# An antibody interface with the endonuclease McrA

A tryptophan, set in a loop, was the most distinctive residue of the site examined on the bacterial 5-methylcytosine-specific restriction endonuclease McrA. The site also took in helical segments and several lysines, and the binder was an antibody Fv.

Target sequence: MAFTDTIKKEAFSRAKDKCEKCGKQLVWTNHNEGERGAWQAHHKTSVSAGGKDYLSNCMILCLDCHKKTRTYGSH

Starting design: VH: EVQLLESGPELVRLGASVKVSCKASGYNFTDGDAYWVKQSHGKSLEWIGYINPYFGTTSYNQKFKGKATLTVDKSSSTAFMHLNSLTSEDSAVYYCARDFVGPTTLELNFYWGQGTSVTVSS VL: DIVMTQAAPSVPVTPGESVSISCRSSKSLVIPGLPIRLYWFLQRPGQSPQLLIYRASNRASGVPDRFSGSGSGTAFTLRISKVEAEDVGVYYCMQDMTIPLTFGGGTKLDVK

Predicted structure:
Amino acid sequence: MAFTDTIKKEAFSRAKDKCEKCGKQLVWTNHNEGERGAWQAHHKTSVSAGGKDYLSNCMILCLDCHKKTRTYGSH
Amino acid sequence: EVQLLESGPELVRLGASVKVSCKASGYNFTDGDAYWVKQSHGKSLEWIGYINPYFGTTSYNQKFKGKATLTVDKSSSTAFMHLNSLTSEDSAVYYCARDFVGPTTLELNFYWGQGTSVTVSS
Amino acid sequence: DIVMTQAAPSVPVTPGESVSISCRSSKSLVIPGLPIRLYWFLQRPGQSPQLLIYRASNRASGVPDRFSGSGSGTAFTLRISKVEAEDVGVYYCMQDMTIPLTFGGGTKLDVK
């Protein structure tokens, strides 16, 4: 389904407030386009491919990298 | 059991390069970042940088940009640190380290290699 | 850069007594809703560092309960109750809230 707040908090801390793909500095509270350091949680293995809502399957990505990764994942 | 095994001690000349390896076992290599830390004799620990093994993305301490280059080889579960243009100030013990959080318990684990002594001689 | 300061370079202690080691950060390590980004490591003589405390107060797996961490904001304390001979070494605090990751200068526990 979706990652819990607890998982997202742990993943964000693990990522040291940075996009795990490009290294851009992120802001925990910002999730909307146009906001400084906006980000989303991403499944390494998609739910449709059997991926779980576990911390080990959670990646923290800035919005630009999230969009690019979702585009590749949809293929 | 998680293990980080670093390459052995290095005695190298001024101006040369060295590549330190850190082979990981006992967990999924792409879980967590690989860290490199310098410890000069009688001094504190200095963070050099880390590399995300899934994407290969690096982040460096500004002090070590141009000095250190971090890479990974997923197929061998090994992280590498390359140090160039060595001077006597580069003589130190270099540690690799890894952190990860358990998938359900959220317990943090932080593992260190045994350290690689690099001695730069004239 | 966030500067981590351990004011005491060494602390003498008699086995069986308790000791506290202090660490201060130049900026608050608290982001509301997130774990505190403060760690304590022990480096015993001739060994690699090992994790003692994460998130300021959580004991790492296998660490005896005589080790405890406390503090928030900019001031943090590692407490060791009933010090044992094996506790000798250098204790480091570290923050990973911002890049560069930074360590304190270390506090040597001088067990006598």
């Amino acid at each position: 389904m979706a990652f819990t707040d607890t998982i997202k908090k742990e993943a964000f801390s693990r990522a040291k407030d940075k996009c795990e793909k490009c290294g851009k500095q992120l802001v925990w509270t910002n999730h909307n386009e146009g906001e400084r350091g906006a980000w989303q949680a991403h499944h390494k293995t998609s739910v449709s491919a059997g991926g779980k809502d576990y911390l080990s399957n959670c990646m923290i990505l800035c919005l630009d990298c999230h969009k690019k990764t979702r585009t590749y994942g949809s293929h | 059991e998680v293990q980080l095994l670093e390459s052995g001690p290095e005695l190298v000349r001024l101006g040369a390069s060295v590549k330190v390896s850190c082979k990981a076992s006992g967990y999924n290599f792409t879980d967590g970042d690989a860290y490199w830390v310098k410890q000069s004799h009688g001094k504190s620990l200095e963070w050099i940088g880390y590399i995300n093994p899934y994407f290969g993305t690096t982040s460096y301490n500004q002090k070590f940009k141009g000095k250190a280059t971090l890479t990974v080889d997923k197929s061998s579960s090994t992280a590498f640190m390359h140090l160039n243009s060595l001077t006597s100030e580069d003589s130190a013990v270099y540690y690799c380290a890894r952190d990860f959080v358990g998938p359900t318990t959220l317990e943090l684990n932080f593992y260190w290699g045994q350290g690689t002594s690099v001695t730069v001689s004239s | 850069d966030i500067v981590m300061t351990q004011a005491a370079p060494s602390v003498p202690v008699t086995p069986g007594e308790s000791v506290s080691i202090s660490c201060r950060s130049s900026k608050s390590l608290v982001i509301p809703g997130l774990p505190i980004r403060l760690y304590w490591f022990l480096q015993r003589p001739g060994q690699s560092p090992q994790l003692l405390i994460y998130r300021a107060s959580n004991r790492a797996s296998g660490v005896p309960d005589r080790f405890s961490g406390s503090g928030s904001g900019t001031a943090f304390t590692l407490r060791i109750s009933k010090v044992e001979a094996e506790d000798v070494g250098v204790y480091y605090c570290m923050q990973d809230m911002t890049i560069p990751l930074t360590f304190g200068g270390g506090t040597k526990l001088d067990v006598k």

All structures and outcomes were computed rather than measured, with effects judged by comparing predicted interfaces. Each step modified the reference, the best design up to that point, and was compared with it. Heavy- and light-chain residues carry the prefixes H: and L:, target residues carry none, and numbering is sequential along each chain.

## The heavy-chain loops and CDR-L1

The first step was H:Thr57→Asp/L:Gly33→Asp. The threonine had rested against Lys21 and Cys22 and hydrogen-bonded to the Lys21 backbone, while the glycine's backbone had bonded to Lys9. The pair was predicted to be very harmful, and the complex could not be modelled reliably. Aspartate may have disturbed either backbone interaction.

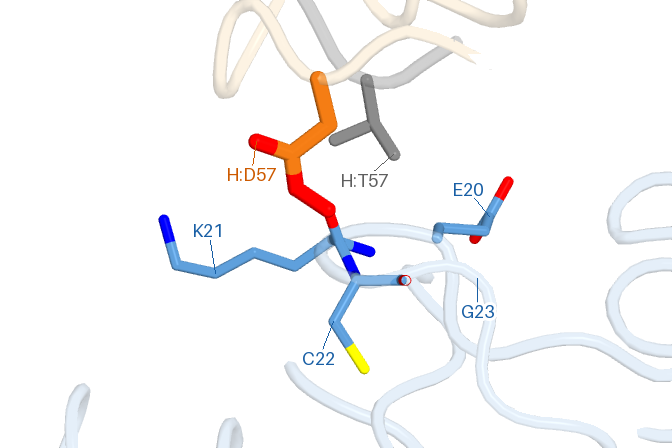
H:Thr57→Asp is shown with the old side chain in gray, the new one in orange, and target residues Glu20, Lys21 and Cys22 in blue. In every panel, a dashed line is a polar contact in that particular model; only those that persist from model to model count as bonds in the text.

Next, H:Asp31→Val/H:Asp99→Lys replaced one aspartate that formed a salt bridge with Lys44 and another that only grazed Lys16. The predicted effect was severely harmful. No dependable binding arrangement emerged, plausibly because removing acids and adding a base suited this lysine-rich surface poorly.

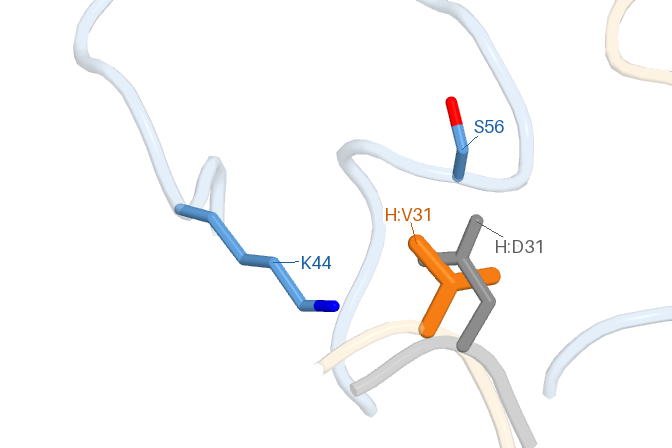
H:Asp31→Val is shown beside target Lys44 and Ser56.

H:Phe55→Arg/H:Pro103→Phe altered a ring nestled among Glu20, Lys21, Met59 and Leu61, and a proline lying against Tyr54. This step was also predicted to be very harmful, leaving the antibody's placement uncertain. A charged arginine probably matched the nonpolar Met59 and Leu61 badly, although the added bulk at H:103 could have contributed.

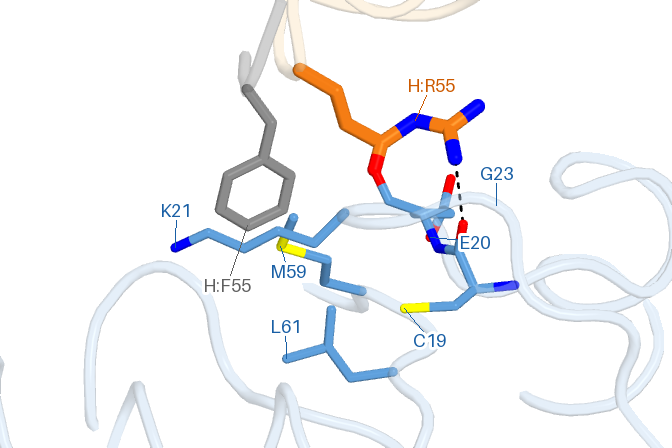
H:Phe55→Arg is shown among target Glu20, Lys21, Met59 and Leu61.

In H:Tyr50→Leu/L:Pro35→Val, the original residues had contacted Lys16 and Ser13, respectively. The replacements were predicted to be harmless but offered no gain, so the starting design remained the reference. Leucine kept the Lys16 contact, and valine only brushed Glu10 and Ser13, suggesting that neither original ring was essential.

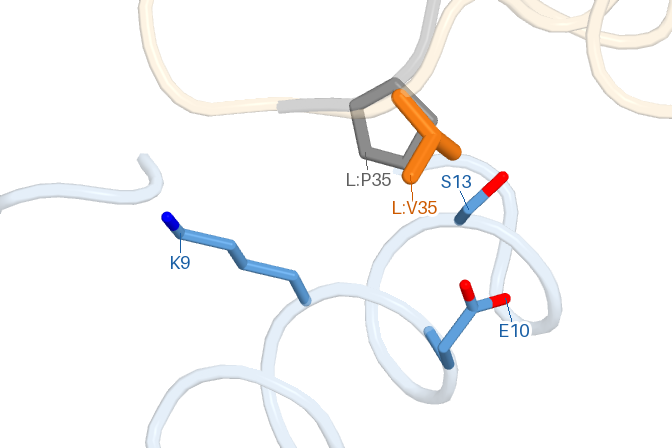
L:Pro35→Val is shown near target Lys9, Glu10 and Ser13.

## The surface around target Tyr54 and Lys44

H:Pro103→Gly removed the CDR-H3 proline that lay against Tyr54. This replacement was predicted to be helpful and entered the reference. Glycine made only faint contact with Tyr54 and Ser56, but hydrogen bonds appeared elsewhere, from H:Thr30 to Lys44 and from H:Asn52 to Glu20. Releasing proline's backbone constraint may have let the antibody settle more favorably.

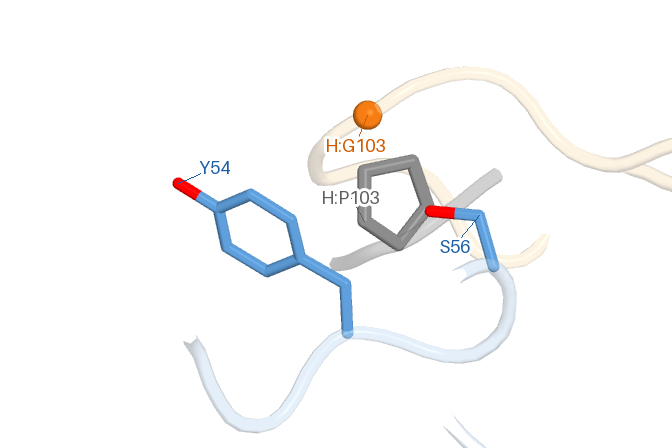
H:Pro103→Gly is shown near target Tyr54 and Ser56, with the old binder laid onto the new pose.

H:Tyr54→Phe took the hydroxyl from a binder ring that touched Lys44 and Met59. It was predicted to be neutral and was not retained. Phenylalanine kept the same partners, so the ring apparently supplied the useful contact.

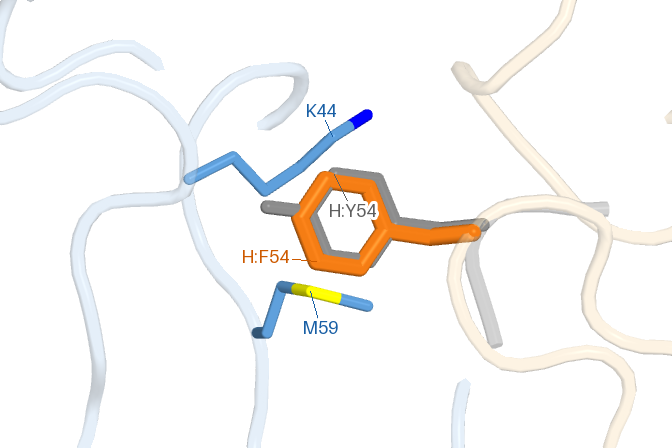
H:Tyr54→Phe is shown against target Lys44 and Met59.

The following step, H:Asp31→Leu/H:Thr104→Tyr, changed the salt-bridge partner of Lys44 and a threonine resting on target Tyr54. The combination was predicted to be harmful. Tyrosine maintained the Tyr54 contact, but leucine lay against Ser56, and the hydrogen bonds recently gained by H:Thr30 and H:Asn52 disappeared. Loss of the charge pair was a likely cause.

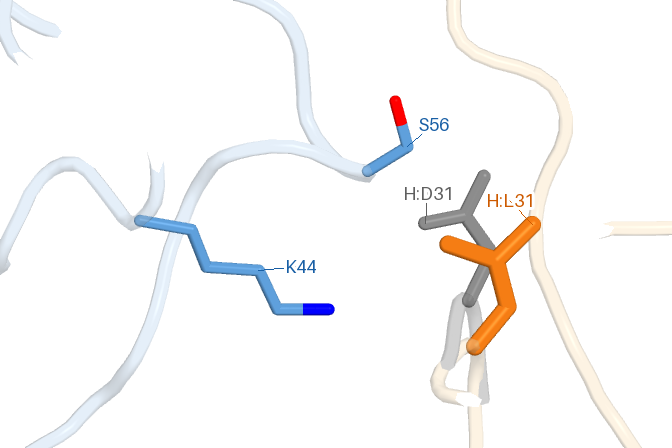
H:Asp31→Leu is shown with target Lys44 and Ser56.

H:Gly103→Asp/H:Leu106→Phe enlarged residues that had scarcely reached the target, the glycine at Tyr54 and Ser56 and the leucine at Thr6 and Ile7. It was predicted to be merely harmless, and the reference stood. Aspartate met Tyr54 and hydrogen-bonded to Ser56 and to the backbone of Leu55 and Ser56. Phenylalanine covered Thr6, Ile7 and Glu10, and L:Ile99 reached Lys18. These gains may have been offset by losing the H:Thr30 and H:Asn52 hydrogen bonds and the contact of H:Thr104 with Tyr54.

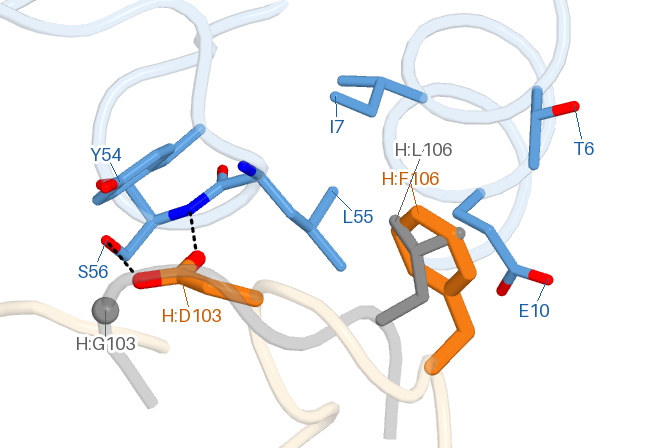
H:Gly103→Asp/H:Leu106→Phe is shown with target Thr6, Ile7, Glu10, Tyr54, Leu55 and Ser56.

## The patch at target Phe12 and Trp28

H:Gly103→Asp/L:Leu34→Phe combined the same replacement of the glycine with a change to the leucine that touched Lys9, Phe12 and Trp28. Together they were predicted to be helpful, and both were carried forward. Aspartate lay against Tyr54, phenylalanine kept the leucine's partners, and L:Ile99 gained contact with Lys16 as H:Tyr35 lost it. The H:Thr30 and H:Asn52 hydrogen bonds again vanished, so they seemed dispensable. An aromatic ring may have fitted Phe12 and Trp28 better, though its contribution was not isolated.

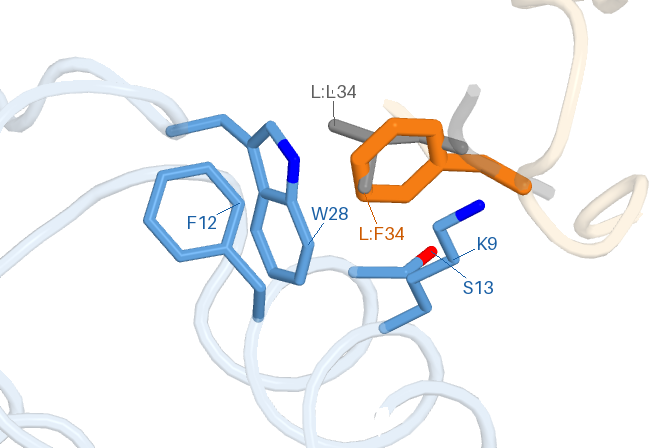
L:Leu34→Phe is shown against target Lys9, Phe12 and Trp28.

H:Thr57→Gly/L:Phe34→Leu returned leucine to that patch and removed a threonine that touched Lys21 and bonded to the backbone of Glu20 and Lys21. The outcome was predicted to be strongly harmful. Glycine made no lasting contact, and leucine reached Lys9 and Phe12 but not Trp28. Since leucine had served in earlier references, the missing threonine may explain much of the loss.

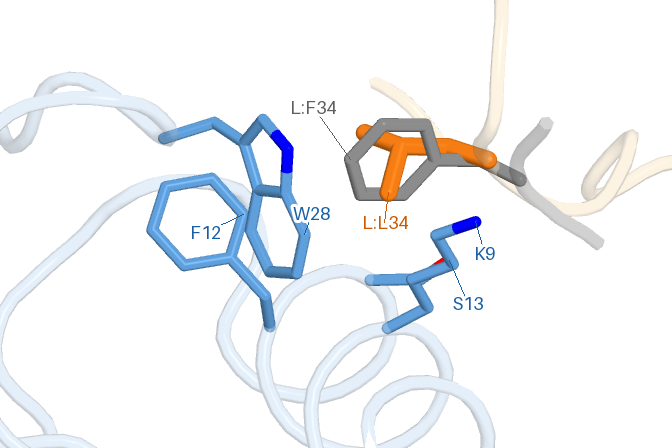
L:Phe34→Leu is shown with target Lys9, Phe12 and Trp28.

In H:Asp99→Glu/L:Phe34→Ile, an aspartate with no persistent target contact was lengthened, and the ring beside Phe12 and Trp28 gave way to a branched side chain. This too was predicted to be very harmful. Glutamate found no steady partner, while isoleucine retained only Lys9. Withdrawal from the aromatic patch was a plausible reason, although glutamate might also have perturbed CDR-H3.

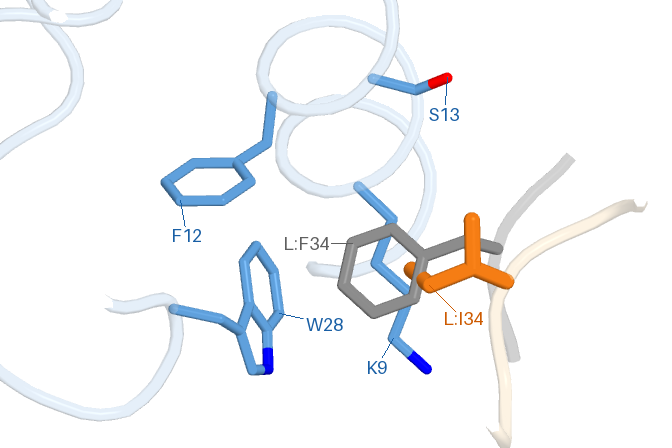
L:Phe34→Ile is shown with target Lys9, Phe12 and Trp28.

L:Phe34→Tyr/L:Arg55→His added a hydroxyl to the same ring and replaced the arginine that formed a salt bridge with Glu10. The pair was predicted to be severely harmful and gave no trustworthy model of the complex. Histidine, shorter and mostly uncharged, would be a poor partner for Glu10, and the hydroxyl may have been unwelcome in the aromatic patch.

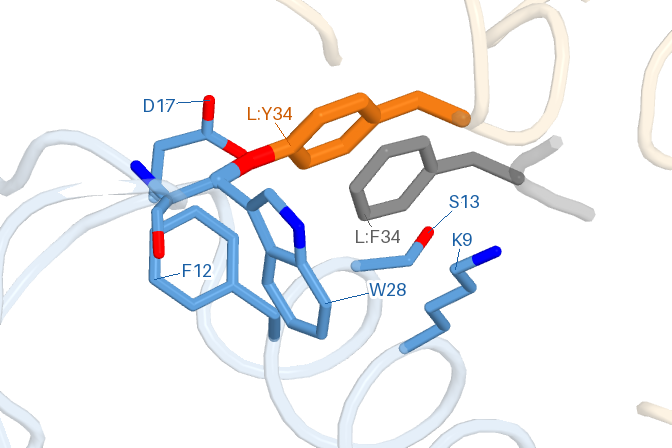
L:Phe34→Tyr is shown among target Lys9, Phe12, Asp17 and Trp28.

## CDR-H3 and the salt bridges

H:Phe100→Asn/H:Thr105→Met changed CDR-H3 residues that had made no consistent contact with the target. The step was predicted to be helpful and yielded the next reference. Methionine settled against Ile7 and Tyr54, its backbone hydrogen-bonding to that of Leu55, while asparagine skimmed Arg14, Leu55 and Ser56. H:Leu106 gained contact with Thr6, whereas H:Tyr50 left Lys16 and H:Val101 left Leu55. The flexible, nonpolar methionine offered the more visible explanation, but removing the phenylalanine could also have reshaped the loop.

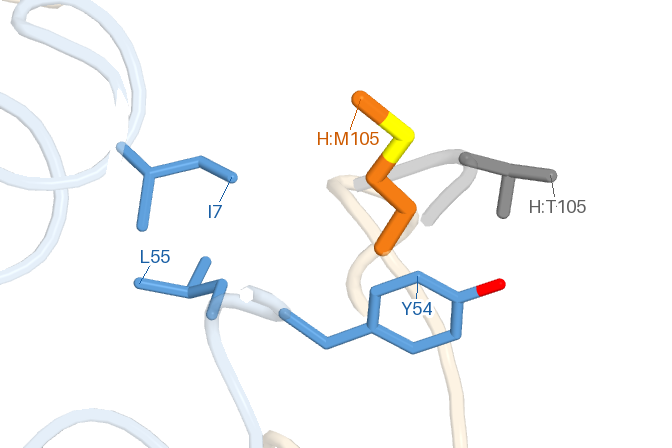
H:Thr105→Met is shown with target Ile7, Tyr54 and Leu55, with the old binder laid onto the new pose.

L:Arg55→Val removed the arginine that lay against Glu10 and paired with its charge. On its own, this replacement was predicted to be harmful. Valine hardly reached Glu10, and new contacts of H:Asp31 with Ser56 and H:Asn100 with Leu55 apparently could not make up for the salt bridge.

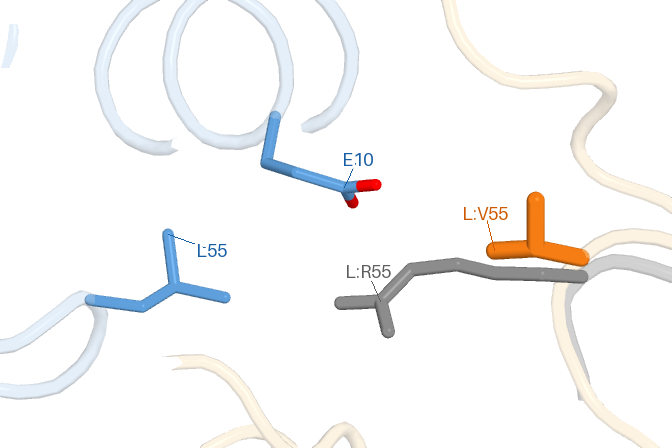
L:Arg55→Val is shown with target Glu10 and Leu55.

H:Asp31→Val, now made alone, replaced the acid paired with Lys44. Its predicted effect was likewise harmful. Valine rested on Ser56 instead, suggesting that simple packing was no substitute for the charge pair.

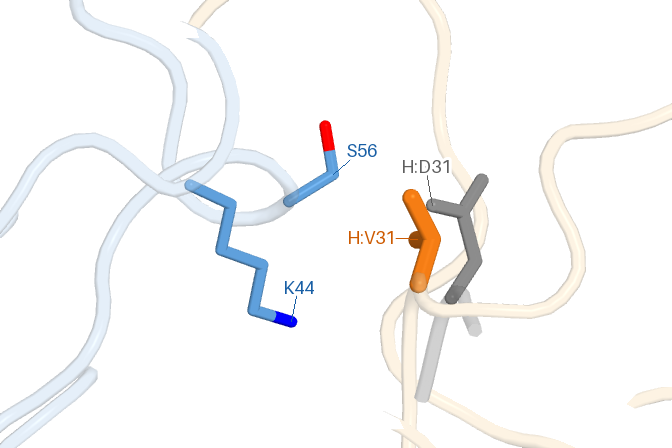
H:Asp31→Val is shown near target Lys44 and Ser56.

H:Asp31→Ala/L:Phe34→Tyr shortened that same partner of Lys44 and modified the ring touching Lys9, Phe12 and Trp28. The replacements were predicted to be harmful and were discarded. Alanine only grazed Lys44. Tyrosine lay against Lys9, Phe12, Ser13 and Asp17 and hydrogen-bonded to Asp17, but it lost Trp28. The broken salt bridge may have sufficed for this outcome, leaving the effect of tyrosine uncertain.

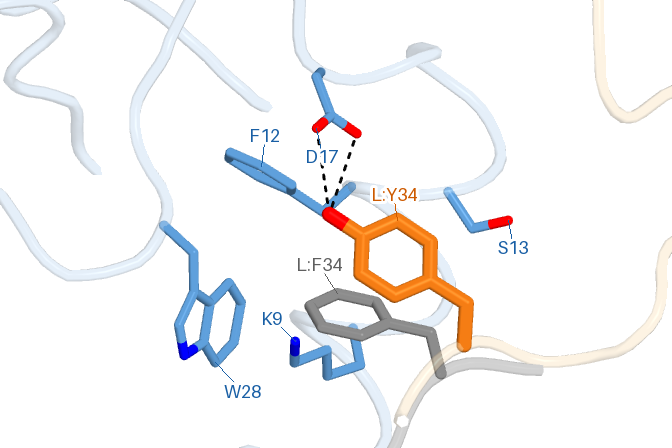
L:Phe34→Tyr is shown with target Lys9, Phe12, Ser13, Asp17 and Trp28.

## The interface as a whole

The best design differed from the start by H:Phe100→Asn/H:Pro103→Asp/H:Thr105→Met/L:Leu34→Phe. Collectively these replacements were predicted to be very helpful, and the interface was modelled with confidence.

Final design: VH: EVQLLESGPELVRLGASVKVSCKASGYNFTDGDAYWVKQSHGKSLEWIGYINPYFGTTSYNQKFKGKATLTVDKSSSTAFMHLNSLTSEDSAVYYCARDNVGDTMLELNFYWGQGTSVTVSS VL: DIVMTQAAPSVPVTPGESVSISCRSSKSLVIPGFPIRLYWFLQRPGQSPQLLIYRASNRASGVPDRFSGSGSGTAFTLRISKVEAEDVGVYYCMQDMTIPLTFGGGTKLDVK

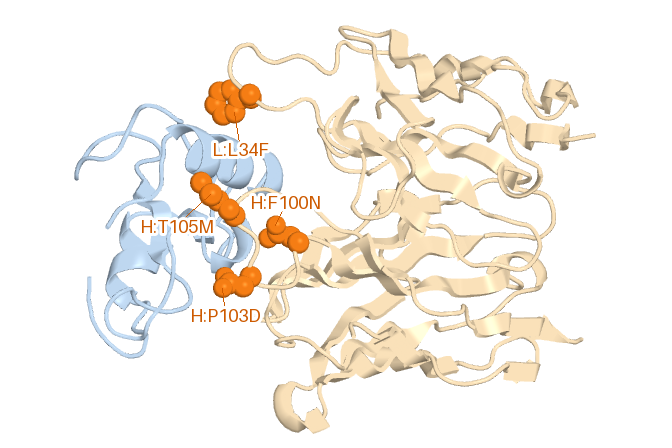
The final complex is shown with the target in pale blue, the binder in pale orange, and side chains that differ from the start as orange spheres.

The predictions favored aspartate at H:31 facing Lys44 and arginine at L:55 facing Glu10, and disfavored proline at H:103, each on the evidence of a single replacement. Glycine or aspartate served at H:103. Less directly, paired replacements supported phenylalanine at L:34 against Phe12 and Trp28, and methionine at H:105 against Ile7 and Tyr54, accompanied by asparagine at H:100. They also argued for keeping H:Phe55 against Met59 and Leu61, and H:Thr57 beside the Lys21 backbone.

Either tyrosine or phenylalanine suited H:54, and H:50 and L:35 tolerated the aliphatic residues tried. The changes to avoid, according to the predictions, were trading a salt bridge for nonpolar contact and, more tentatively, introducing charge at H:55, H:57 or L:33, replacing H:Asp99, or drawing L:34 away from Trp28.